# Which mutations suit a nanobody against an SseB family protein from Methanobrevibacter?

Target, the SseB family protein (possibly one domain of it), numbered from the first residue shown: MICPRCDGNFRNNKPCDTCGITYEELIKSIRHDEMKKLFVKIGDMIEHHEDFTVEESLLAVELKNSSLLIPAKIVDGALGAMTVEDEKNRRFITLYTDIEEYENAKTGIEPLTNPFSEMVHLLDDRLEGFVINKDSVACEIPKNFLKKYFADDLRT

Starting nanobody, also numbered straight along the chain: QVQLQESGGGLVQAGGSLRLSCAASGIIAPNSVIAWYRQTPGKQRERIAIIDIDGEISYVDSVKGRFTISRDDAKNTMYLQMNSLIPEDTAVYYCNLKLPASALRIRFWGRGTQVTVSS

Modelled complex:
Amino acid sequence: MICPRCDGNFRNNKPCDTCGITYEELIKSIRHDEMKKLFVKIGDMIEHHEDFTVEESLLAVELKNSSLLIPAKIVDGALGAMTVEDEKNRRFITLYTDIEEYENAKTGIEPLTNPFSEMVHLLDDRLEGFVINKDSVACEIPKNFLKKYFADDLRT
Amino acid sequence: QVQLQESGGGLVQAGGSLRLSCAASGIIAPNSVIAWYRQTPGKQRERIAIIDIDGEISYVDSVKGRFTISRDDAKNTMYLQMNSLIPEDTAVYYCNLKLPASALRIRFWGRGTQVTVSS
Repeated sequence: MICPRCDGNFRNNKPCDTCGITYEELIKSIRHDEMKKLFVKIGDMIEHHEDFTVEESLLAVELKNSSLLIPAKIVDGALGAMTVEDEKNRRFITLYTDIEEYENAKTGIEPLTNPFSEMVHLLDDRLEGFVINKDSVACEIPKNFLKKYFADDLRT
Repeated sequence: QVQLQESGGGLVQAGGSLRLSCAASGIIAPNSVIAWYRQTPGKQRERIAIIDIDGEISYVDSVKGRFTISRDDAKNTMYLQMNSLIPEDTAVYYCNLKLPASALRIRFWGRGTQVTVSS
């Protein structure tokens, strides 16, 4: 696994081979304050009927450069991600920007982290997308957003 | 920033009633999705009542017939009338607002209000 802090590697439960951070320390250090500010800003702009096209593209950049927390287990070599449904029975994989958001969710699962662009590969025909920080200012990232900004990742 | 503030919680005897209010800091669009959730310690939040984008109301079975969700768009407020309360209704109650948009959907929570139903 590539360390998002320094591009080193985690292997065999050892700290990153470049910067020495442990996986537990990495998980606790993950923060995306600018992404969270964008959720709030976009929400305020939607409420006031403002054009948020620029902010949407900024969010895509933040996502492309992010490693988020995911409640998931490996089952038979495949990643089984926790999902939730919305009011229209559309299913979303749950993601979190930081450990505080993750712990508030009470998932009962130890967190994993991956680059967001790698997690796009988890989507199948039964899933609408991702929901980030469902227990605070939540942002739903539907497939239409991903088709616009992450098209290459969806094809694989 | 959109802010939601719950009020009306507290201690009540079993069989009693409470009315929860949730005031929003700005104008709530008519097509917003409005819901009440509740949470007990160590568990995830459970959606118990919702008014969807079409204005359709639904409840979970455990509160159906006892709880009534409503909204007053002129006051930017939504309500949960809770009747025939039982100790199992003891929880923190949260209001939730989901703003509709074509590409992204943003959801906001209130800070929560404690409801305690004594036997």

The complexes described here are predicted structures, and every verdict on binding is computed from such predictions; nothing was measured.

## 1. V33->K with L104->M

What happens when the starting nanobody takes a lysine in CDR1 and a methionine in CDR3 together?

The pair is disfavored by the calculation, so the starting design remains the incumbent. In that design, binder V33 lies against target E87, while binder L104 fills a greasy spot formed by target I42, L59 and F145, beside E56. The model of the double mutant is not placed confidently enough to read its new contacts. Lysine could in principle attract E87, and methionine is still nonpolar, so the contacts do not show which mutation does the harm.

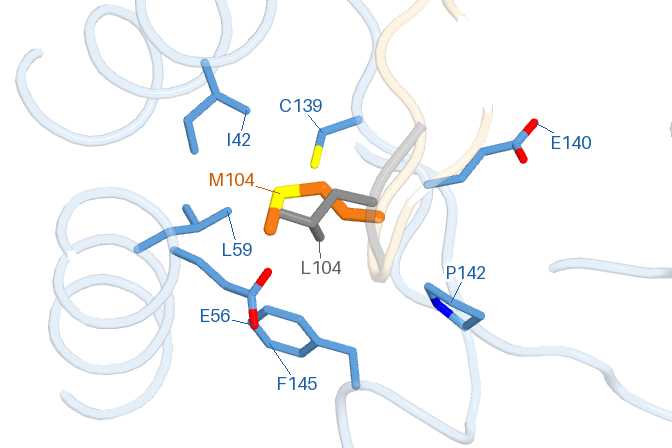
L104->M with target residues I42, E56, L59, C139, E140, P142 and F145; the old side chain is gray, the new one orange and the target blue. Here and below, any dashes link polar atoms that lie close in one sampled model; only those that persist from model to model count as bonds in the text.

## 2. K98->R

Binder K98, in CDR3, forms salt bridges with target E87 and E140, although target R90 is close by with the same charge. Does arginine do this job better?

The predicted effect is neutral, and the incumbent stays. R98 keeps both salt bridges and the same uneasy closeness to R90. Elsewhere, binder A101 loses its packing against target I46. The likely reading is that a positive charge is what counts here, and either residue supplies it.

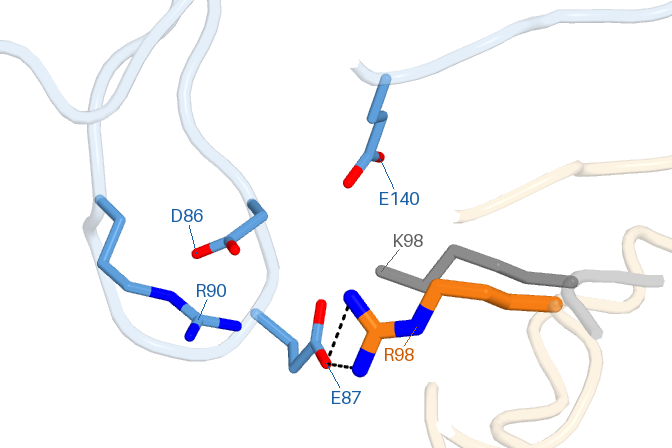
K98->R with target residues D86, E87, R90 and E140.

## 3. S102->D

S102 sits in CDR3 but has no steady contact with the target. Does an acidic side chain there change anything?

Yes: the mutation is favored by the calculation, and the design carrying D102 becomes the incumbent. The contacts offer no explanation, because D102 touches the target no more steadily than S102 did. The gain is best taken as a prediction without a visible cause.

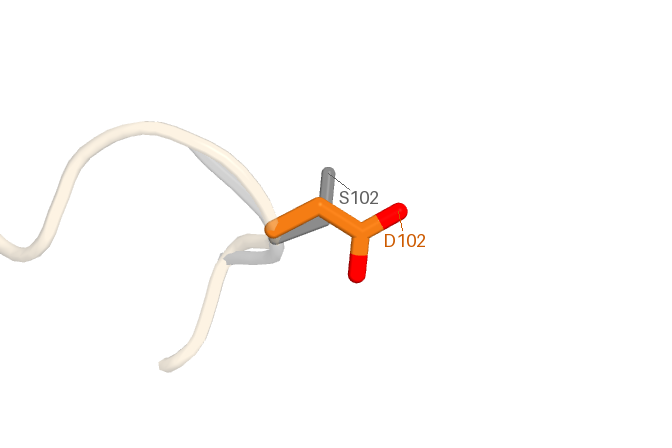
S102->D, with no target residue close enough to be drawn.

## 4. A103->T

One position along, A103 only grazes target E56, P142 and F145. What does a slightly larger side chain with a hydroxyl group do?

The calculation favors it, and T103 joins D102 in the new incumbent. The threonine forms a hydrogen bond to E56, where alanine had no polar group to offer. That bond probably accounts for some of the gain. It comes with a small loss, as binder R107 no longer packs on target A138.

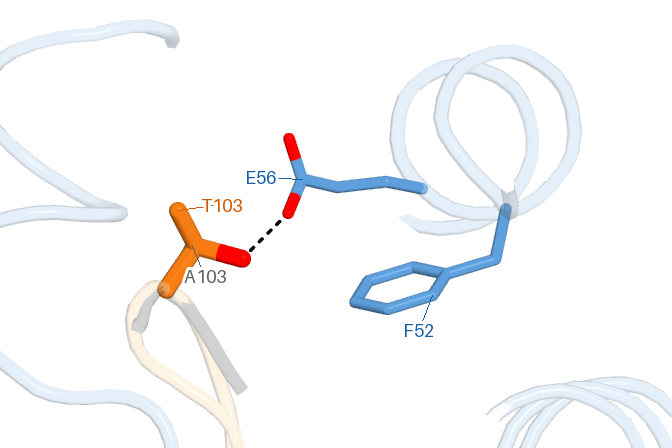
A103->T with target residues F52 and E56.

## 5. D52->R

D52, in CDR2, forms a salt bridge with target K88 and also rests against E87. Can an arginine take its place?

The predicted effect is negative, and the incumbent is unchanged. R52 finds a hydrogen bond to the backbone of E87, but the salt bridge with K88 is gone. The probable reason is charge: the mutation swaps an attraction to K88 for a positive side chain near another positive one.

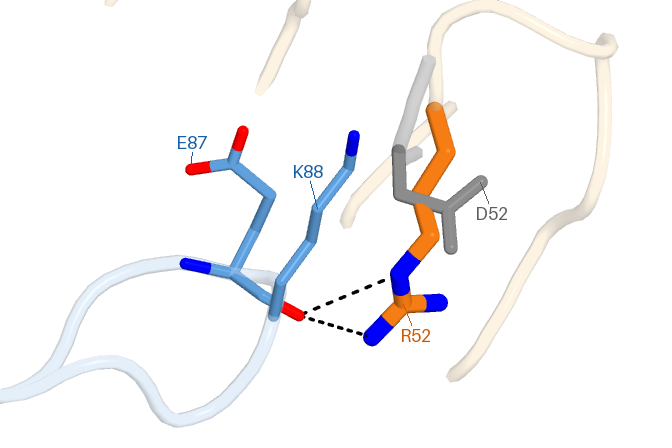
D52->R with target residues E87 and K88.

## 6. K98->M with F108->G

Here two CDR3 side chains change at once. K98 holds the salt bridges to E87 and E140, and F108 packs on target G43 and V137. Can the interface spare both?

By the calculation it cannot: the double mutant is strongly disfavored, and the incumbent stands. Its predicted complex is too uncertain for new contacts to be described. Methionine has no charge to offer the two glutamates, and glycine has no side chain to cover G43 and V137. Either loss could plausibly hurt, and this round alone cannot divide the blame.

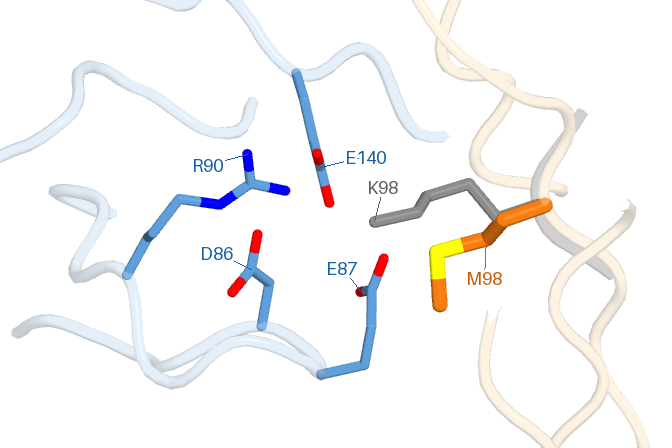
K98->M, laid onto the earlier design's pose, with target residues D86, E87, R90 and E140.

## 7. F108->N

What if K98 is left alone and only F108 changes, this time to a small polar residue?

The predicted effect is again strongly negative, with no change of incumbent. The model gives no trustworthy placement for N108, so only the old contacts, with G43 and V137, can be described. Asparagine is smaller and more polar than phenylalanine, which probably makes it a poor cover for that nonpolar patch. This round shows that a change at 108 can be very costly by itself, though it does not clear K98->M of blame in the round before.

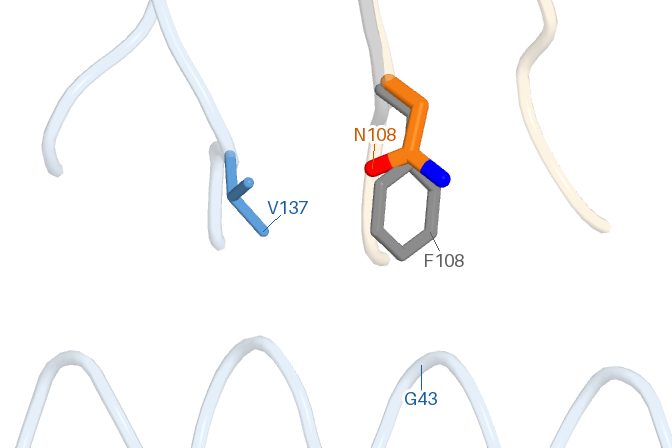
F108->N with target residues G43 and V137.

## 8. P100->F with F108->M

Would a large nonpolar residue other than phenylalanine serve at 108, when P100, which just brushes target I46, becomes phenylalanine too?

The calculation sees hardly any difference, and the incumbent is kept. M108 leaves G43 and V137 and has only slight contact with S136, while F100 lightly touches I46 and E87. Around them, T103 gains packing on F145 and R107 gains a hydrogen bond to the backbone of K134. In exchange, R45, D52 and L104 lose packing on D135, E87 and E56 respectively. Methionine is at least tolerated in this pairing, perhaps because it is still sizable and nonpolar, but F100 may be offsetting a loss.

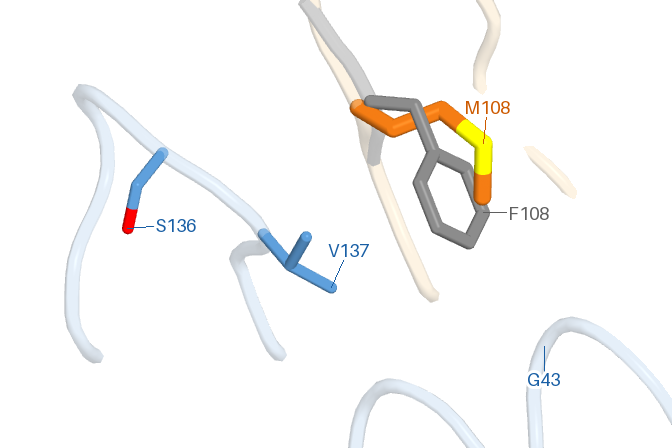
F108->M with target residues G43, S136 and V137.

## 9. I28->L with L99->V

Both mutations trade one greasy side chain for another. I28, in CDR1, has no steady contact, while L99, in CDR3, packs on target G43 and I46. Does such a subtle reshaping matter?

It does in the prediction: the pair is favored, and L28 and V99 enter the incumbent. V99 keeps G43 and I46 and adds E47, while L28 comes within light reach of E47. Nearby, A29 and S32 gain hydrogen bonds to E47, and Q44 gains one to the backbone of K106. Against this, V33 and D52 lose packing on E87, and W109 loses packing on K134. A slightly different fit around E47 may be the cause, but the two mutations were not separated, so neither can claim the gain.

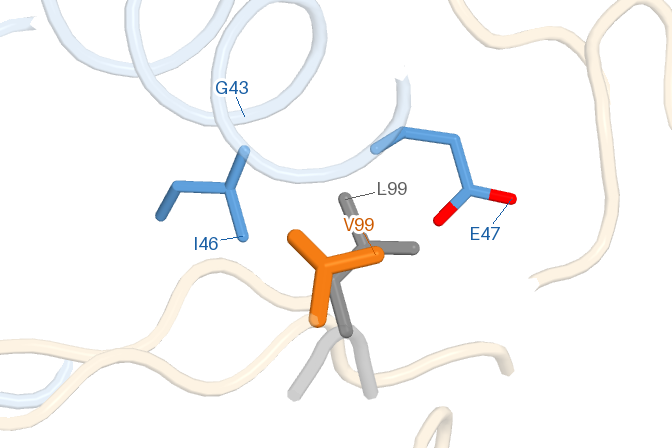
L99->V with target residues G43, I46 and E47.

## 10. R107->A

R107, in CDR3, pairs with target A138 through its backbone, and its side chain forms a salt bridge with E140. Is that side chain worth having?

Removing it is favored by the calculation, and A107 goes into the incumbent. The backbone pairing with A138 survives, although the salt bridge from this position is lost. R105 now forms salt bridges with D86 and E87, and K98 is no longer uncomfortably near R90. The hydrogen bonds from A29 and S32 to E47 disappear. One inference is that this region already had ample positive charge, so that losing one arginine lets the others settle better.

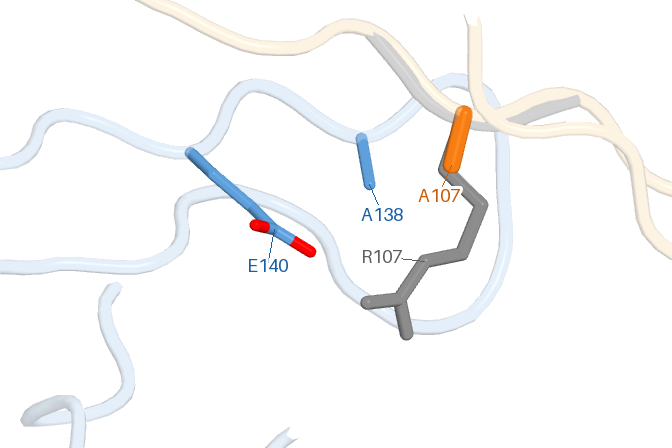
R107->A with target residues A138 and E140.

## 11. D52->R

The incumbent has changed since this mutation was first tried, and D52 now packs on K88 as well as forming a salt bridge with it. Does arginine fare any differently here?

It is disfavored as before, and the incumbent holds. R52 hydrogen-bonds to the backbone of E87 but gives up the attraction to K88. The neighboring D54 also loses its salt bridge with K88. Placing a positive charge near that lysine remains the simplest explanation.

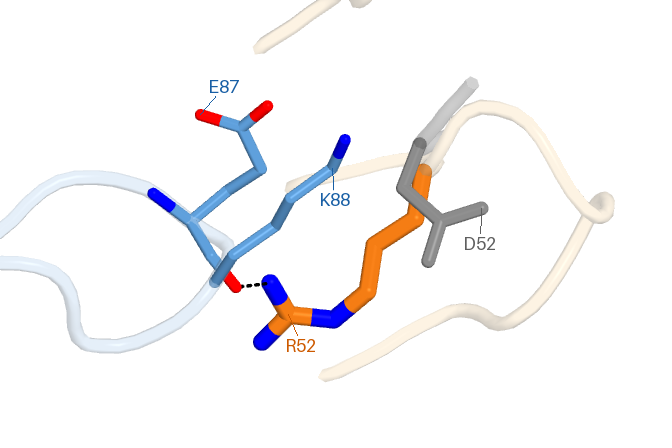
D52->R with target residues E87 and K88.

## 12. D52->R with A101->G

Does the arginine do better if A101, which packs on target I46 and F52, is trimmed to glycine?

The predicted effect is still negative, and the incumbent remains. R52 bonds to the backbone of E87 and packs against it, yet the salt bridges from positions 52 and 54 to K88 are both missing. G101 has only faint contact with I46 and F52, and K98 gains packing on E140. The arginine was already unfavorable by itself, so this round says little about glycine.

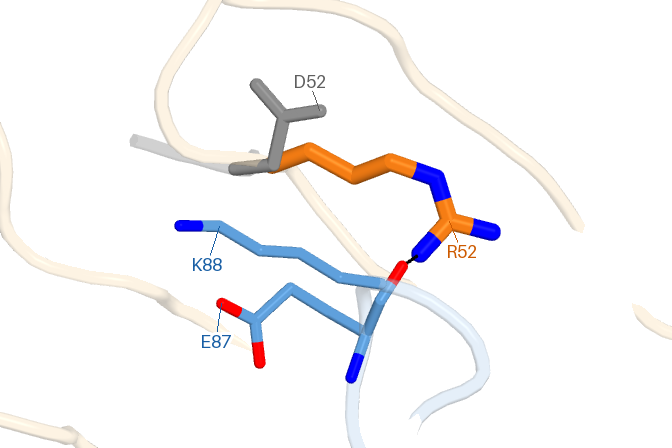
D52->R, from the pair with A101->G, with target residues E87 and K88.

## 13. R105->Y

R105 forms salt bridges with target D86, E87 and E140, despite having R90 close by. Can a large aromatic residue replace it?

The mutation is heavily disfavored, and the incumbent is untouched. Y105 keeps the backbone pairing with E140, still packs there and adds contact with P142. What it lacks is a positive charge for three acidic residues, and that is the likely reason for the large predicted loss.

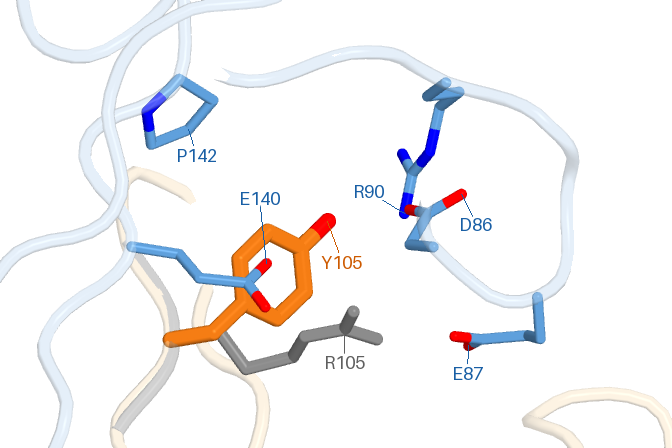
R105->Y with target residues D86, E87, R90, E140 and P142.

## 14. S32->K

S32, in CDR1, lies at the edge of contact with target E47. Does a lysine that can reach this acid help?

The calculation calls it about even, so the incumbent does not change. K32 does form a salt bridge with E47. Meanwhile Q44 gives up a hydrogen bond to the backbone of A105 and packs on K106 instead. The new attraction may simply be balanced by that loss.

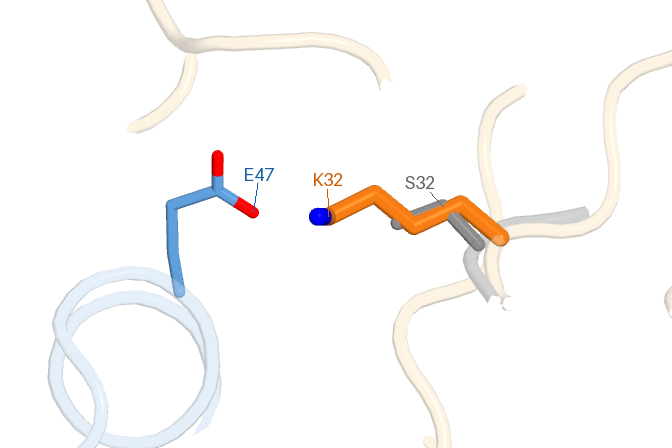
S32->K with target residue E47.

## 15. L28->F

L28 makes light contact with E47. Does a bulkier aromatic side chain find more to hold?

No real difference is predicted, and L28 stays in the incumbent. F28 has no steady contact with the target. Since the leucine had little contact to lose, a near-even result is unsurprising.

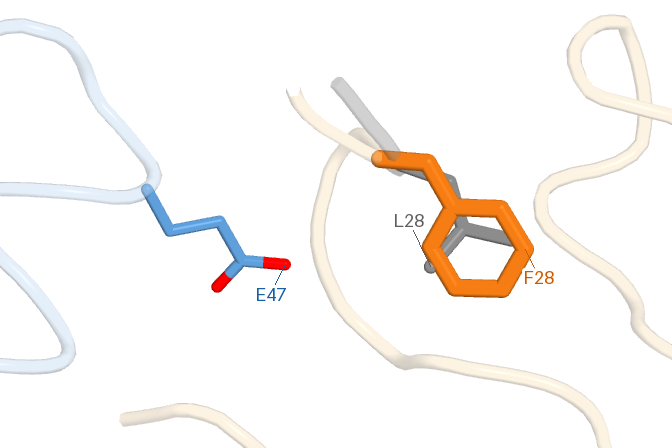
L28->F with target residue E47.

## 16. G26->N

G26 also grazes E47 from CDR1. Is there something to gain from giving it a polar side chain?

The predicted effect is close to nil, and the incumbent is retained. N26 touches E47 and H48 only lightly, with no hydrogen bond seen in the model. A polar group seems to add little here without a firm partner.

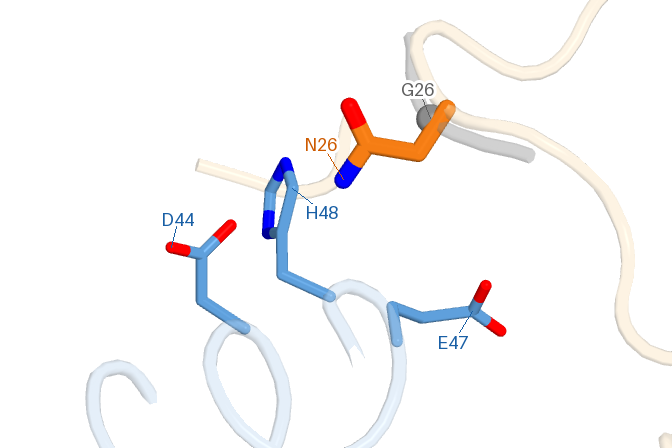
G26->N with target residues D44, E47 and H48.

## What does this target want from a binder?

The last incumbent is the best design overall, and it is predicted to be far better than the starting one. It carries I28->L, L99->V, S102->D, A103->T and R107->A: QVQLQESGGGLVQAGGSLRLSCAASGILAPNSVIAWYRQTPGKQRERIAIIDIDGEISYVDSVKGRFTISRDDAKNTMYLQMNSLIPEDTAVYYCNLKVPADTLRIAFWGRGTQVTVSS

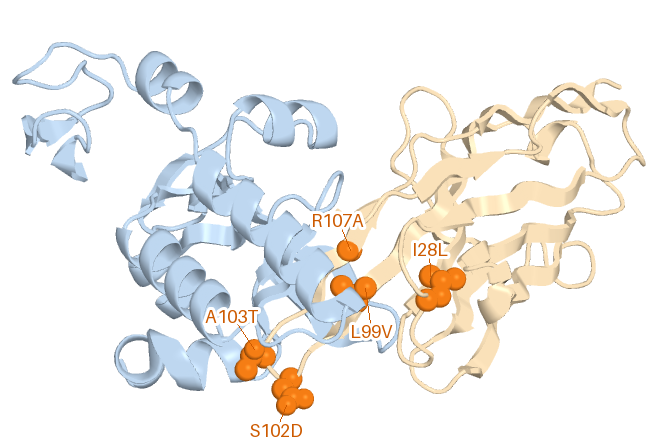
The whole final complex, with the target pale blue, the binder pale orange and the side chains that differ from the start shown as orange spheres.

The predictions favor a CDR3 that combines positive charge with nonpolar bulk. Position 105 needs its arginine for D86, E87 and E140, and tyrosine is a poor substitute. Position 98 accepts lysine or arginine facing E87 and E140; losing that charge looks risky, though it was tested only alongside a damaging kind of change at 108. More positive charge is not always better, since alanine is preferred at 107, where the backbone pairing with A138 remains.

At 108, phenylalanine suits the patch at G43 and V137. Asparagine is to be avoided, glycine is suspect, and methionine is tolerated at least alongside F100. Valine at 99 fits by G43 and I46, but its benefit is not separated from that of L28. Threonine at 103 is favored, probably for its bond to E56, while aspartate at 102 helps for reasons the contacts do not reveal.

In CDR2, position 52 should stay acidic to face K88, and arginine is best avoided there. The CDR1 positions near E47 matter less: the single mutations tried at 26, 28 and 32 barely move the prediction. I106, packed among F39, I42, G43 and C139, and W109, beside D135 and S136, also look central in the model, but neither was tested.